Client: A glycine lies in a helix of my target, an anti-sigma factor antagonist from bacteria, leaving a gap among leucine and methionine side chains. I have an 80-residue minibinder for that site.

Target: MDIKVSISDKVARMSLGGRFDFSAHKEFRDTTEQLLLRDEVSELDVDLAAVNYVDSSALGMLLMLRDKARNARREIRLSRCSPPVRQVLDIANFGKLFRIE

Starting binder: SGEEQAEDDLLFEFMQEAAAILRNLRTTEREDRRFFRRLAARLKKRSARFLAEYFEALLRLKRFHRRLARRARGGGPPPQ

Predicted complex (target, then binder):
Amino acid sequence: MDIKVSISDKVARMSLGGRFDFSAHKEFRDTTEQLLLRDEVSELDVDLAAVNYVDSSALGMLLMLRDKARNARREIRLSRCSPPVRQVLDIANFGKLFRIE
Amino acid sequence: SGEEQAEDDLLFEFMQEAAAILRNLRTTEREDRRFFRRLAARLKKRSARFLAEYFEALLRLKRFHRRLARRARGGGPPPQ
Repeated sequence: MDIKVSISDKVARMSLGGRFDFSAHKEFRDTTEQLLLRDEVSELDVDLAAVNYVDSSALGMLLMLRDKARNARREIRLSRCSPPVRQVLDIANFGKLFRIE
Repeated sequence: SGEEQAEDDLLFEFMQEAAAILRNLRTTEREDRRFFRRLAARLKKRSARFLAEYFEALLRLKRFHRRLARRARGGGPPPQ
């Protein structure tokens, strides 16, 4: 999996590509921790448009990010899910935990 | 801090153990919750609350896959 970051208008967009599974955990954690240290960033947008697979590890990583963003007083959203990825998020009841757009 | 990072690493390890158990469609929800409690007892309170939230999300996925498996005995879609 790869992560591309762009920051515009106080939003850091993290564009994930490929399989979002355990193999991504170190890069995802390191990237998100660095973004949450930036004072100009008020919101993280996890862009899932290029993600073709998510598993239970990905769900855990998203929940860890949500917890860390809340502690750092930043907003988080999940965006541009494919239908099969959105189904996994819906089953896990992530719509009650995240803005999913 | 090194203590916070060690706790995060342990929490992430336990998330992997929880995910492995919840992928096993043969265990009951009672057995799954007992296993979760054993993991959570080894964590600090904040991390245990996080693991509980994660565990509940995985239970929802497991219940869904059980419903598919019951239907699939007549038709056979692949599990996740």

How do they meet?

Consultant: Every structure and effect I describe is predicted, with no binding measurements involved. The glycine is target G60, covered by M15 from the binder's first helix and Y54 from its third. Binder F12 rests against target F22, H25 and M61, while binder L61 and F64 meet target I91.

Client: Take those two, which both touch target I91. Would L61Q+F64I hurt how this binder sticks?

Consultant: Yes, it's predicted to hurt badly, and no reliable pose emerges. Polar glutamine and a smaller isoleucine probably cover that nonpolar spot poorly, though their effects can't be separated. The starting design remains the current lead.

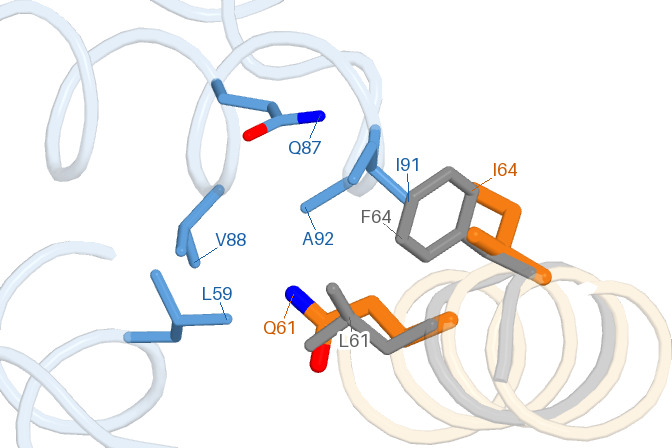
L61Q+F64I laid onto the earlier pose, with old side chains gray, new ones orange, and target L59, Q87, V88, I91 and A92 blue. Throughout, dashed lines are the polar contacts of just the one model drawn; the text goes by what most predictions agree on, which may be fewer bonds.

Client: Binder K45, in the third helix, has no lasting contact with the target. Would K45P disrupt binding?

Consultant: No, it enhances predicted binding, and this candidate becomes the current lead. Proline makes no lasting contact either, and binder L58 eases off target S56, so contacts don't explain the gain. Proline's restricted backbone may influence how the helix sits.

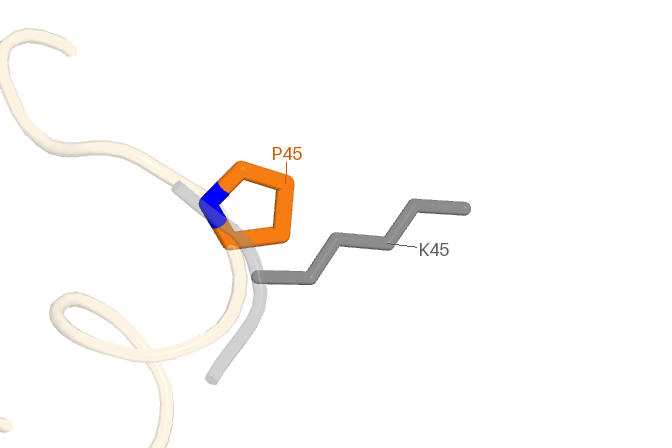
K45P, with no target residue near enough to draw.

Client: Evaluate F64Y, on the ring touching target I91: better binder, worse binder, or equivalent?

Consultant: Equivalent, by prediction. Tyrosine keeps that contact and adds a hydrogen bond to target Q87, which may only repay the cost of displacing water. The current lead keeps F64.

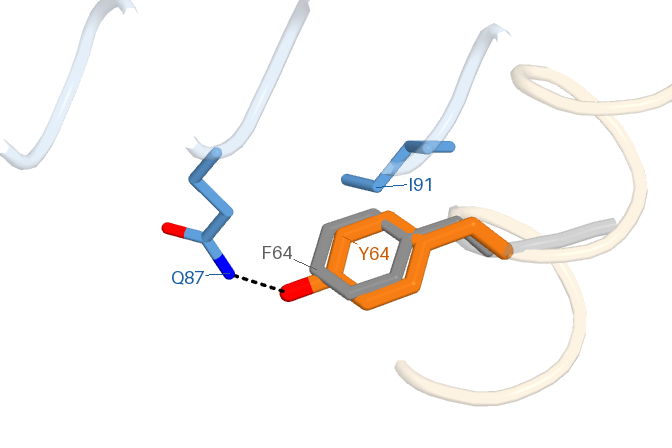
F64Y beside target Q87 and I91.

Client: In the binder's first helix, Q5 grazes target R29 and L22 grazes target S56. Binder D8 pairs with target K68, touches M64 and lies near the like-charged E33. Does Q5W+D8L+L22A leave binding unchanged?

Consultant: No, predicted binding goes down steeply, leaving no dependable pose. Leucine removes the charge repulsion but cannot form the salt bridge. That loss or the bulky tryptophan could be responsible.

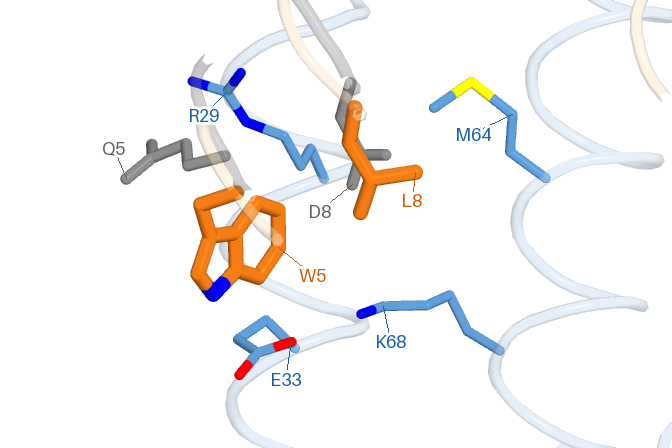
D8L and Q5W with target R29, E33, M64 and K68.

Client: Binder M15 lies over target G60 and M64. Would M15Y hurt?

Consultant: Yes, it's expected to hurt a great deal. Tyrosine reaches the same residues and binder L11 gains target M64, but binder F50 loses target L63. Flexible methionine probably fits over the glycine in a way that a rigid ring cannot without shifting its neighbors.

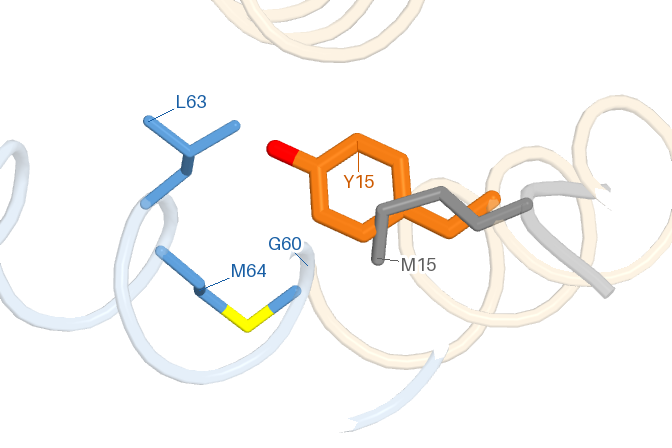
M15Y against target G60, L63 and M64.

Client: Binder D8 bridges to target K68, L22 skims target S56, and L61 now touches target L59 and I91. Would D8E+L22Y+L61A disrupt binding?

Consultant: Yes, modelled binding is severely disrupted, with no trustworthy placement. Glutamate preserves the charge, so I suspect the packing lost with alanine or the added bulk of tyrosine, but neither is isolated.

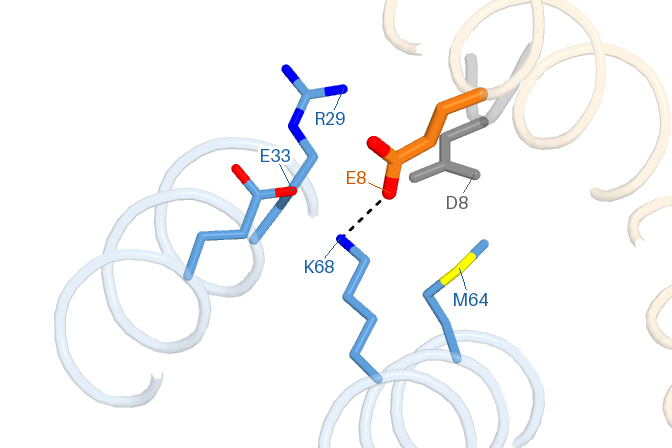
D8E near target R29, E33, M64 and K68.

Client: How does F64E rate, with an acid replacing the ring on target I91: better, worse or equivalent?

Consultant: A far worse binder, as computed. It adopts a different pose, where binder E64 forms salt bridges with target R66 and R70. A charge likely suits the I91 surface poorly, and the new pairings don't appear to compensate.

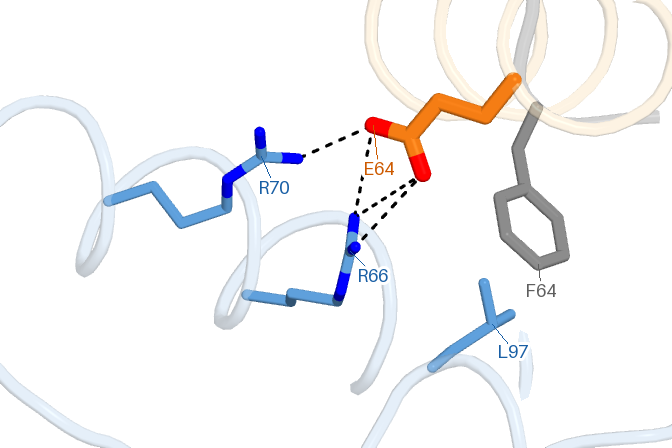
F64E with target R66, R70 and L97, the old binder laid onto the new pose.

Client: Binder D9 forms a salt bridge with target R29, and F12 nestles among target F22, H25 and M61. Does D9Y+F12W leave binding as it is?

Consultant: No, predicted binding drops sharply, and the pose is uncertain. Tyrosine gives up the charge pairing, and tryptophan may be too large for the phenylalanine's niche. Either could matter.

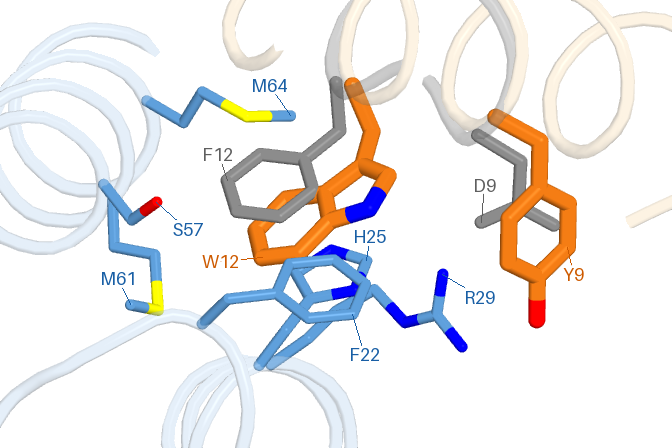
D9Y+F12W laid onto the earlier pose, with target F22, H25, R29, S57, M61 and M64.

Client: Binder Q16 leans on target F22, R46 pairs with target D67, and L58 just reaches target S56. Would Q16V+R46M+L58P weaken the hold?

Consultant: Yes, it should weaken it greatly. There's no convincing pose to interpret, but methionine cannot keep the salt bridge, and a proline well inside the third helix probably distorts it.

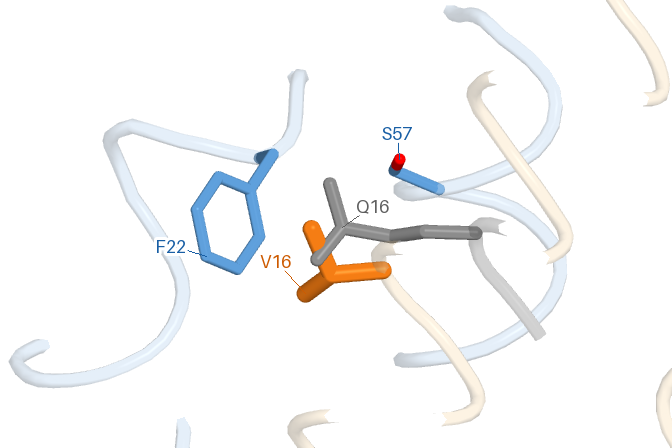
Q16V beside target F22 and S57.

Client: Binder Y54 lies across target S56, L59, G60 and L63, hydrogen bonding to the S56 backbone. Binder D9 pairs with target R29, and L22 brushes target S56. Would D9Y+L22S+Y54F disrupt binding?

Consultant: Yes, heavily, according to the prediction. Binder F54 keeps the ring contacts without the hydrogen bond, Y9 and S22 hold nothing steadily, and D8 leaves target M64. Losing both the hydrogen bond and the salt bridge is a plausible cause, though their shares are unknown.

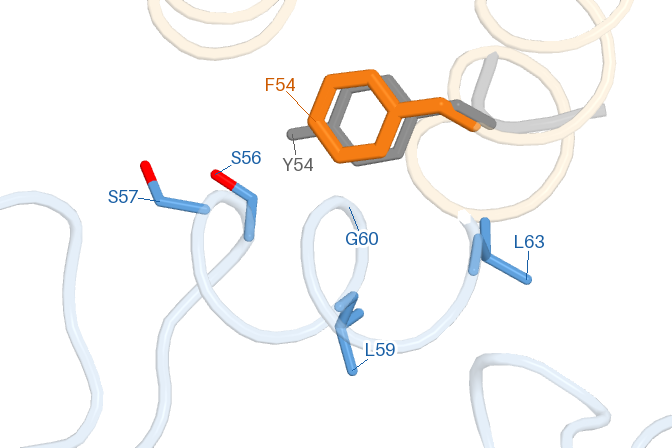
Y54F over target S56, S57, L59, G60 and L63.

Client: Binder F12 sits in the niche by target F22, while L61 and F64 cover target I91. Is F12V+L61K+F64S better, worse or equivalent?

Consultant: Far worse in predicted binding, with no settled arrangement. Shrinking one hydrophobic side chain and making the others charged or polar probably undermines both patches at once.

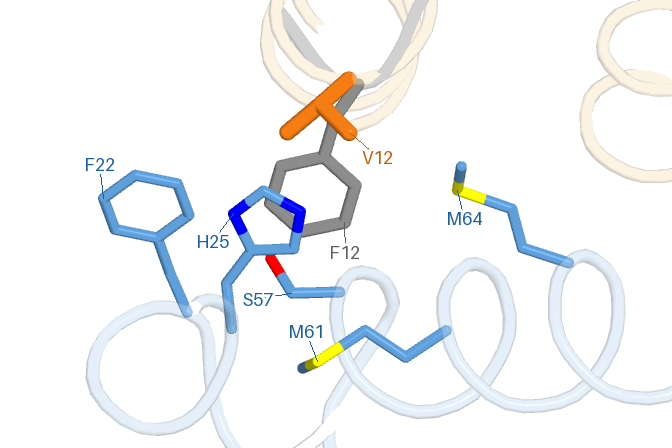
F12V laid onto the earlier pose, with target F22, H25, S57, M61 and M64.

Client: Binder F50 contacts target L63, M64 and D67. Its neighbor L51 and the second helix's F35 have no regular target partner. Does F35E+F50S+L51P leave binding unchanged?

Consultant: No, computed binding goes down. The pose changes, with binder S50 only grazing target D67 and P51 meeting target L63. Serine likely gives too little nonpolar cover, and the other replacements may disturb the binder's fold.

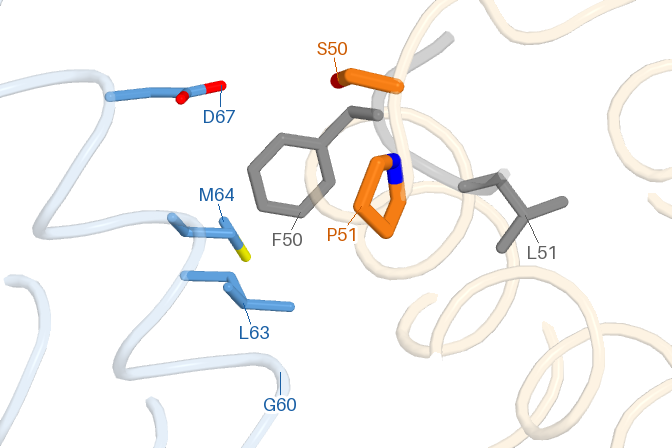
F50S and L51P with target G60, L63, M64 and D67.

Client: Binder Q5 skims target R29, R60 rests on target A92 and N93, and L61 on target L59 and I91. Would Q5Y+R60Y+L61M hurt?

Consultant: Yes, it's predicted to hurt considerably, despite added contacts. Binder Y5 lies against target R29 and hydrogen bonds to D30, Y60 adds target I91, M61 adds target A92, and D8 gains a bridge to target R29. However, binder M15 loses target M64, Y54 loses target L59, and E4 nears the like-charged target E33. Gains at the edges may come at the center's expense.

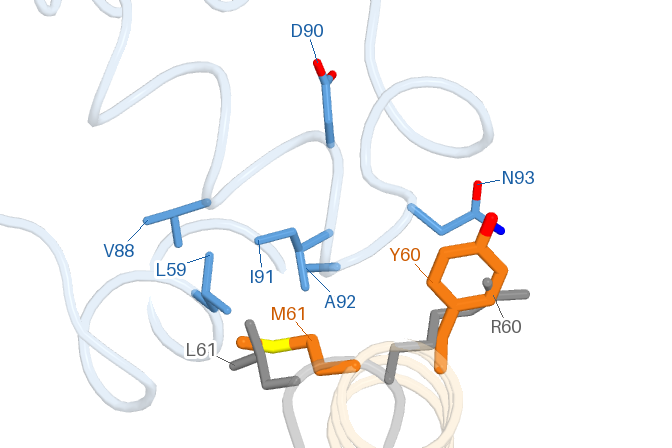
R60Y and L61M among target L59, V88, D90, I91, A92 and N93.

Client: With binder Q5 just reaching target R29, and F50 on target L63, M64 and D67, would Q5D+F50W disrupt binding?

Consultant: Yes, expected binding suffers greatly. Tryptophan adds target G60 and a hydrogen bond to the L63 backbone, but binder M15 loses target M64, and D5 sits near the negative target E33. Crowding, repulsion or both could explain it.

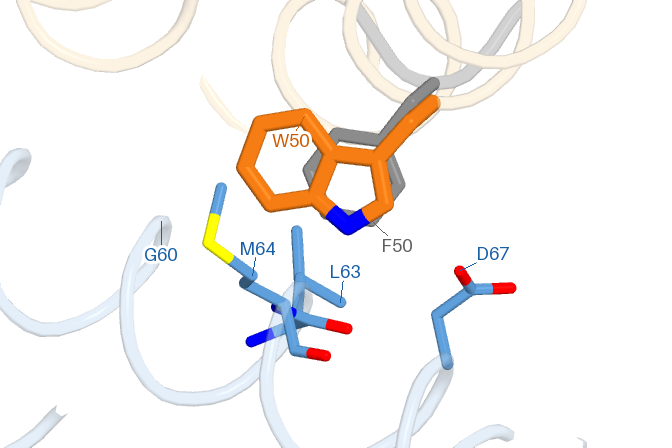
F50W against target G60, L63, M64 and D67.

Client: Evaluate F12Y+F64V. The first ring touches target F22, H25 and M61, and the second target I91.

Consultant: A worse binder, by prediction. Binder Y12 keeps target F22 and M61 but trades H25 for M64. Binder V64 still touches target I91, now joined by binder R60. The hydroxyl may fit the niche awkwardly, or valine may cover less than a ring does.

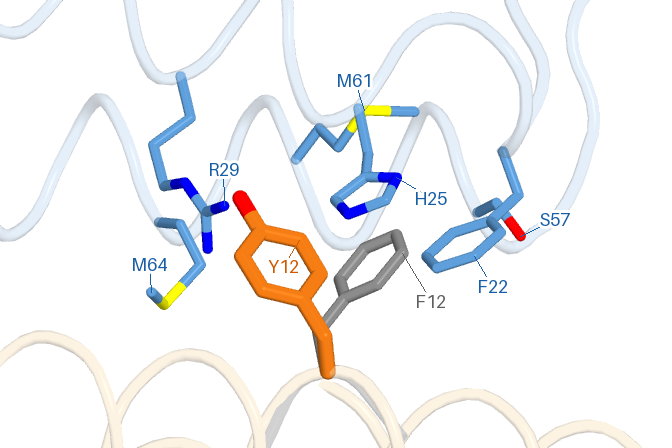
F12Y with target F22, H25, R29, S57, M61 and M64.

Client: Binder Q5 has only that faint contact with target R29. Does Q5W alone leave binding unchanged?

Consultant: No, modelled binding falls a long way. Tryptophan merely brushes target E33. Binder R23 and L58 engage target S56, while L61 loses target L59, which hardly explains so large a drop. It does suggest that replacing Q5 may have contributed to earlier losses. The current lead still carries only K45P.

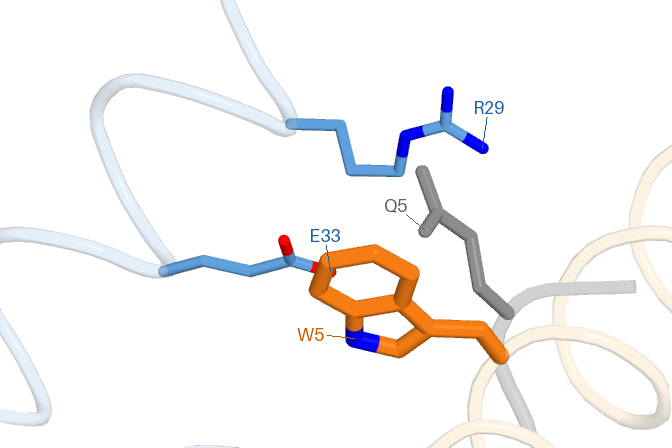
Q5W near target R29 and E33.

Client: In the binder's third helix, E53 forms a salt bridge with target R66, and A57 scarcely reaches target A92 and F94. Would E53I+A57V hurt?

Consultant: No, it should help, actually, and both replacements enter the current lead. Binder V57 now sits against target A92 and F94, while I53 has no stable contact. Binder Q16 gains a hydrogen bond to target S57 and L61 reaches target S56, though Y54 loses target L59. Valine plausibly fills nonpolar space that alanine leaves open, but no candidate tests it alone.

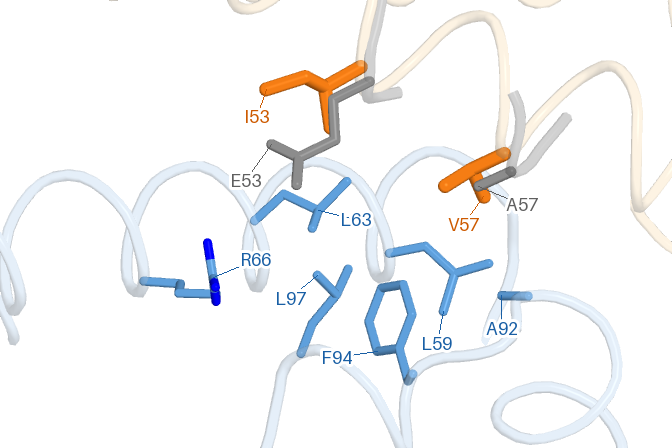
E53I+A57V with target L59, L63, R66, A92, F94 and L97.

Client: Binder Q16 has that bond to target S57, F50 lies on target L63, M64 and D67, and H65 has no consistent partner. Would Q16L+F50I+H65R disrupt binding?

Consultant: No, it enhances predicted binding, making this the current lead. Binder L16 only skims target F22 and S57, I50 keeps target L63 and D67, and R65 stays unengaged. Binder L11 gains target M64, R46 gains target N71 and I53 gains target L63, while L61 loses target L59. The smaller isoleucine may let its neighbors settle closer, though the gain belongs to the replacements together.

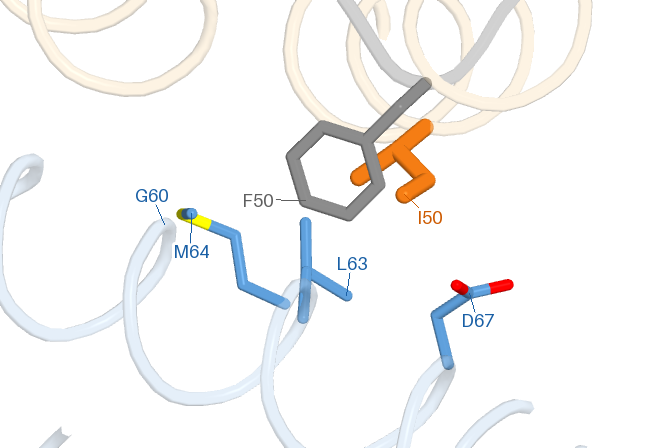
F50I beside target G60, L63, M64 and D67.

Client: Which design comes out best overall?

Consultant: That one, carrying Q16L+K45P+F50I+E53I+A57V+H65R. It's predicted to bind far better than the start, with a confidently modelled interface.

Final binder: SGEEQAEDDLLFEFMLEAAAILRNLRTTEREDRRFFRRLAARLKPRSARILAIYFEVLLRLKRFRRRLARRARGGGPPPQ

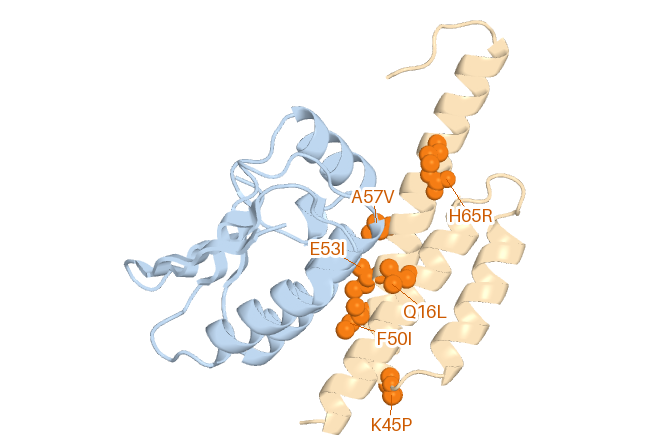
The whole final complex, with the target pale blue, the binder pale orange, and side chains that differ from the start as orange spheres.

Client: So what does this target want from a binder?

Consultant: The predictions favor closely fitted nonpolar cover over target G60, L63 and M64. On the binder, that means flexible methionine at 15 and tyrosine at 54, with its bond to the target S56 backbone, flanked by aliphatic L11, I50 and I53. To one side, they favor binder F12 in the niche by target F22. To the other, they favor valine at 57 against target A92 and F94, with binder R60, L61 and an aromatic ring at 64, either phenylalanine or tyrosine, around target I91.

At the rim, the favored design pairs binder D8, D9 and R46 with target K68, R29 and D67 respectively, while the bridge to target R66 appears dispensable. It also keeps binder Q5 and takes P45, for reasons the contacts leave unclear.

The clearest things to avoid in the binder are tryptophan at 5, tyrosine at 15 and glutamate at 64. Polar residues at 61, larger rings at 12 or 50, and proline at 51 or 58 also look unfavorable, but appear only alongside other replacements. Extra contacts alone don't promise stronger predicted binding, especially when the central packing loosens.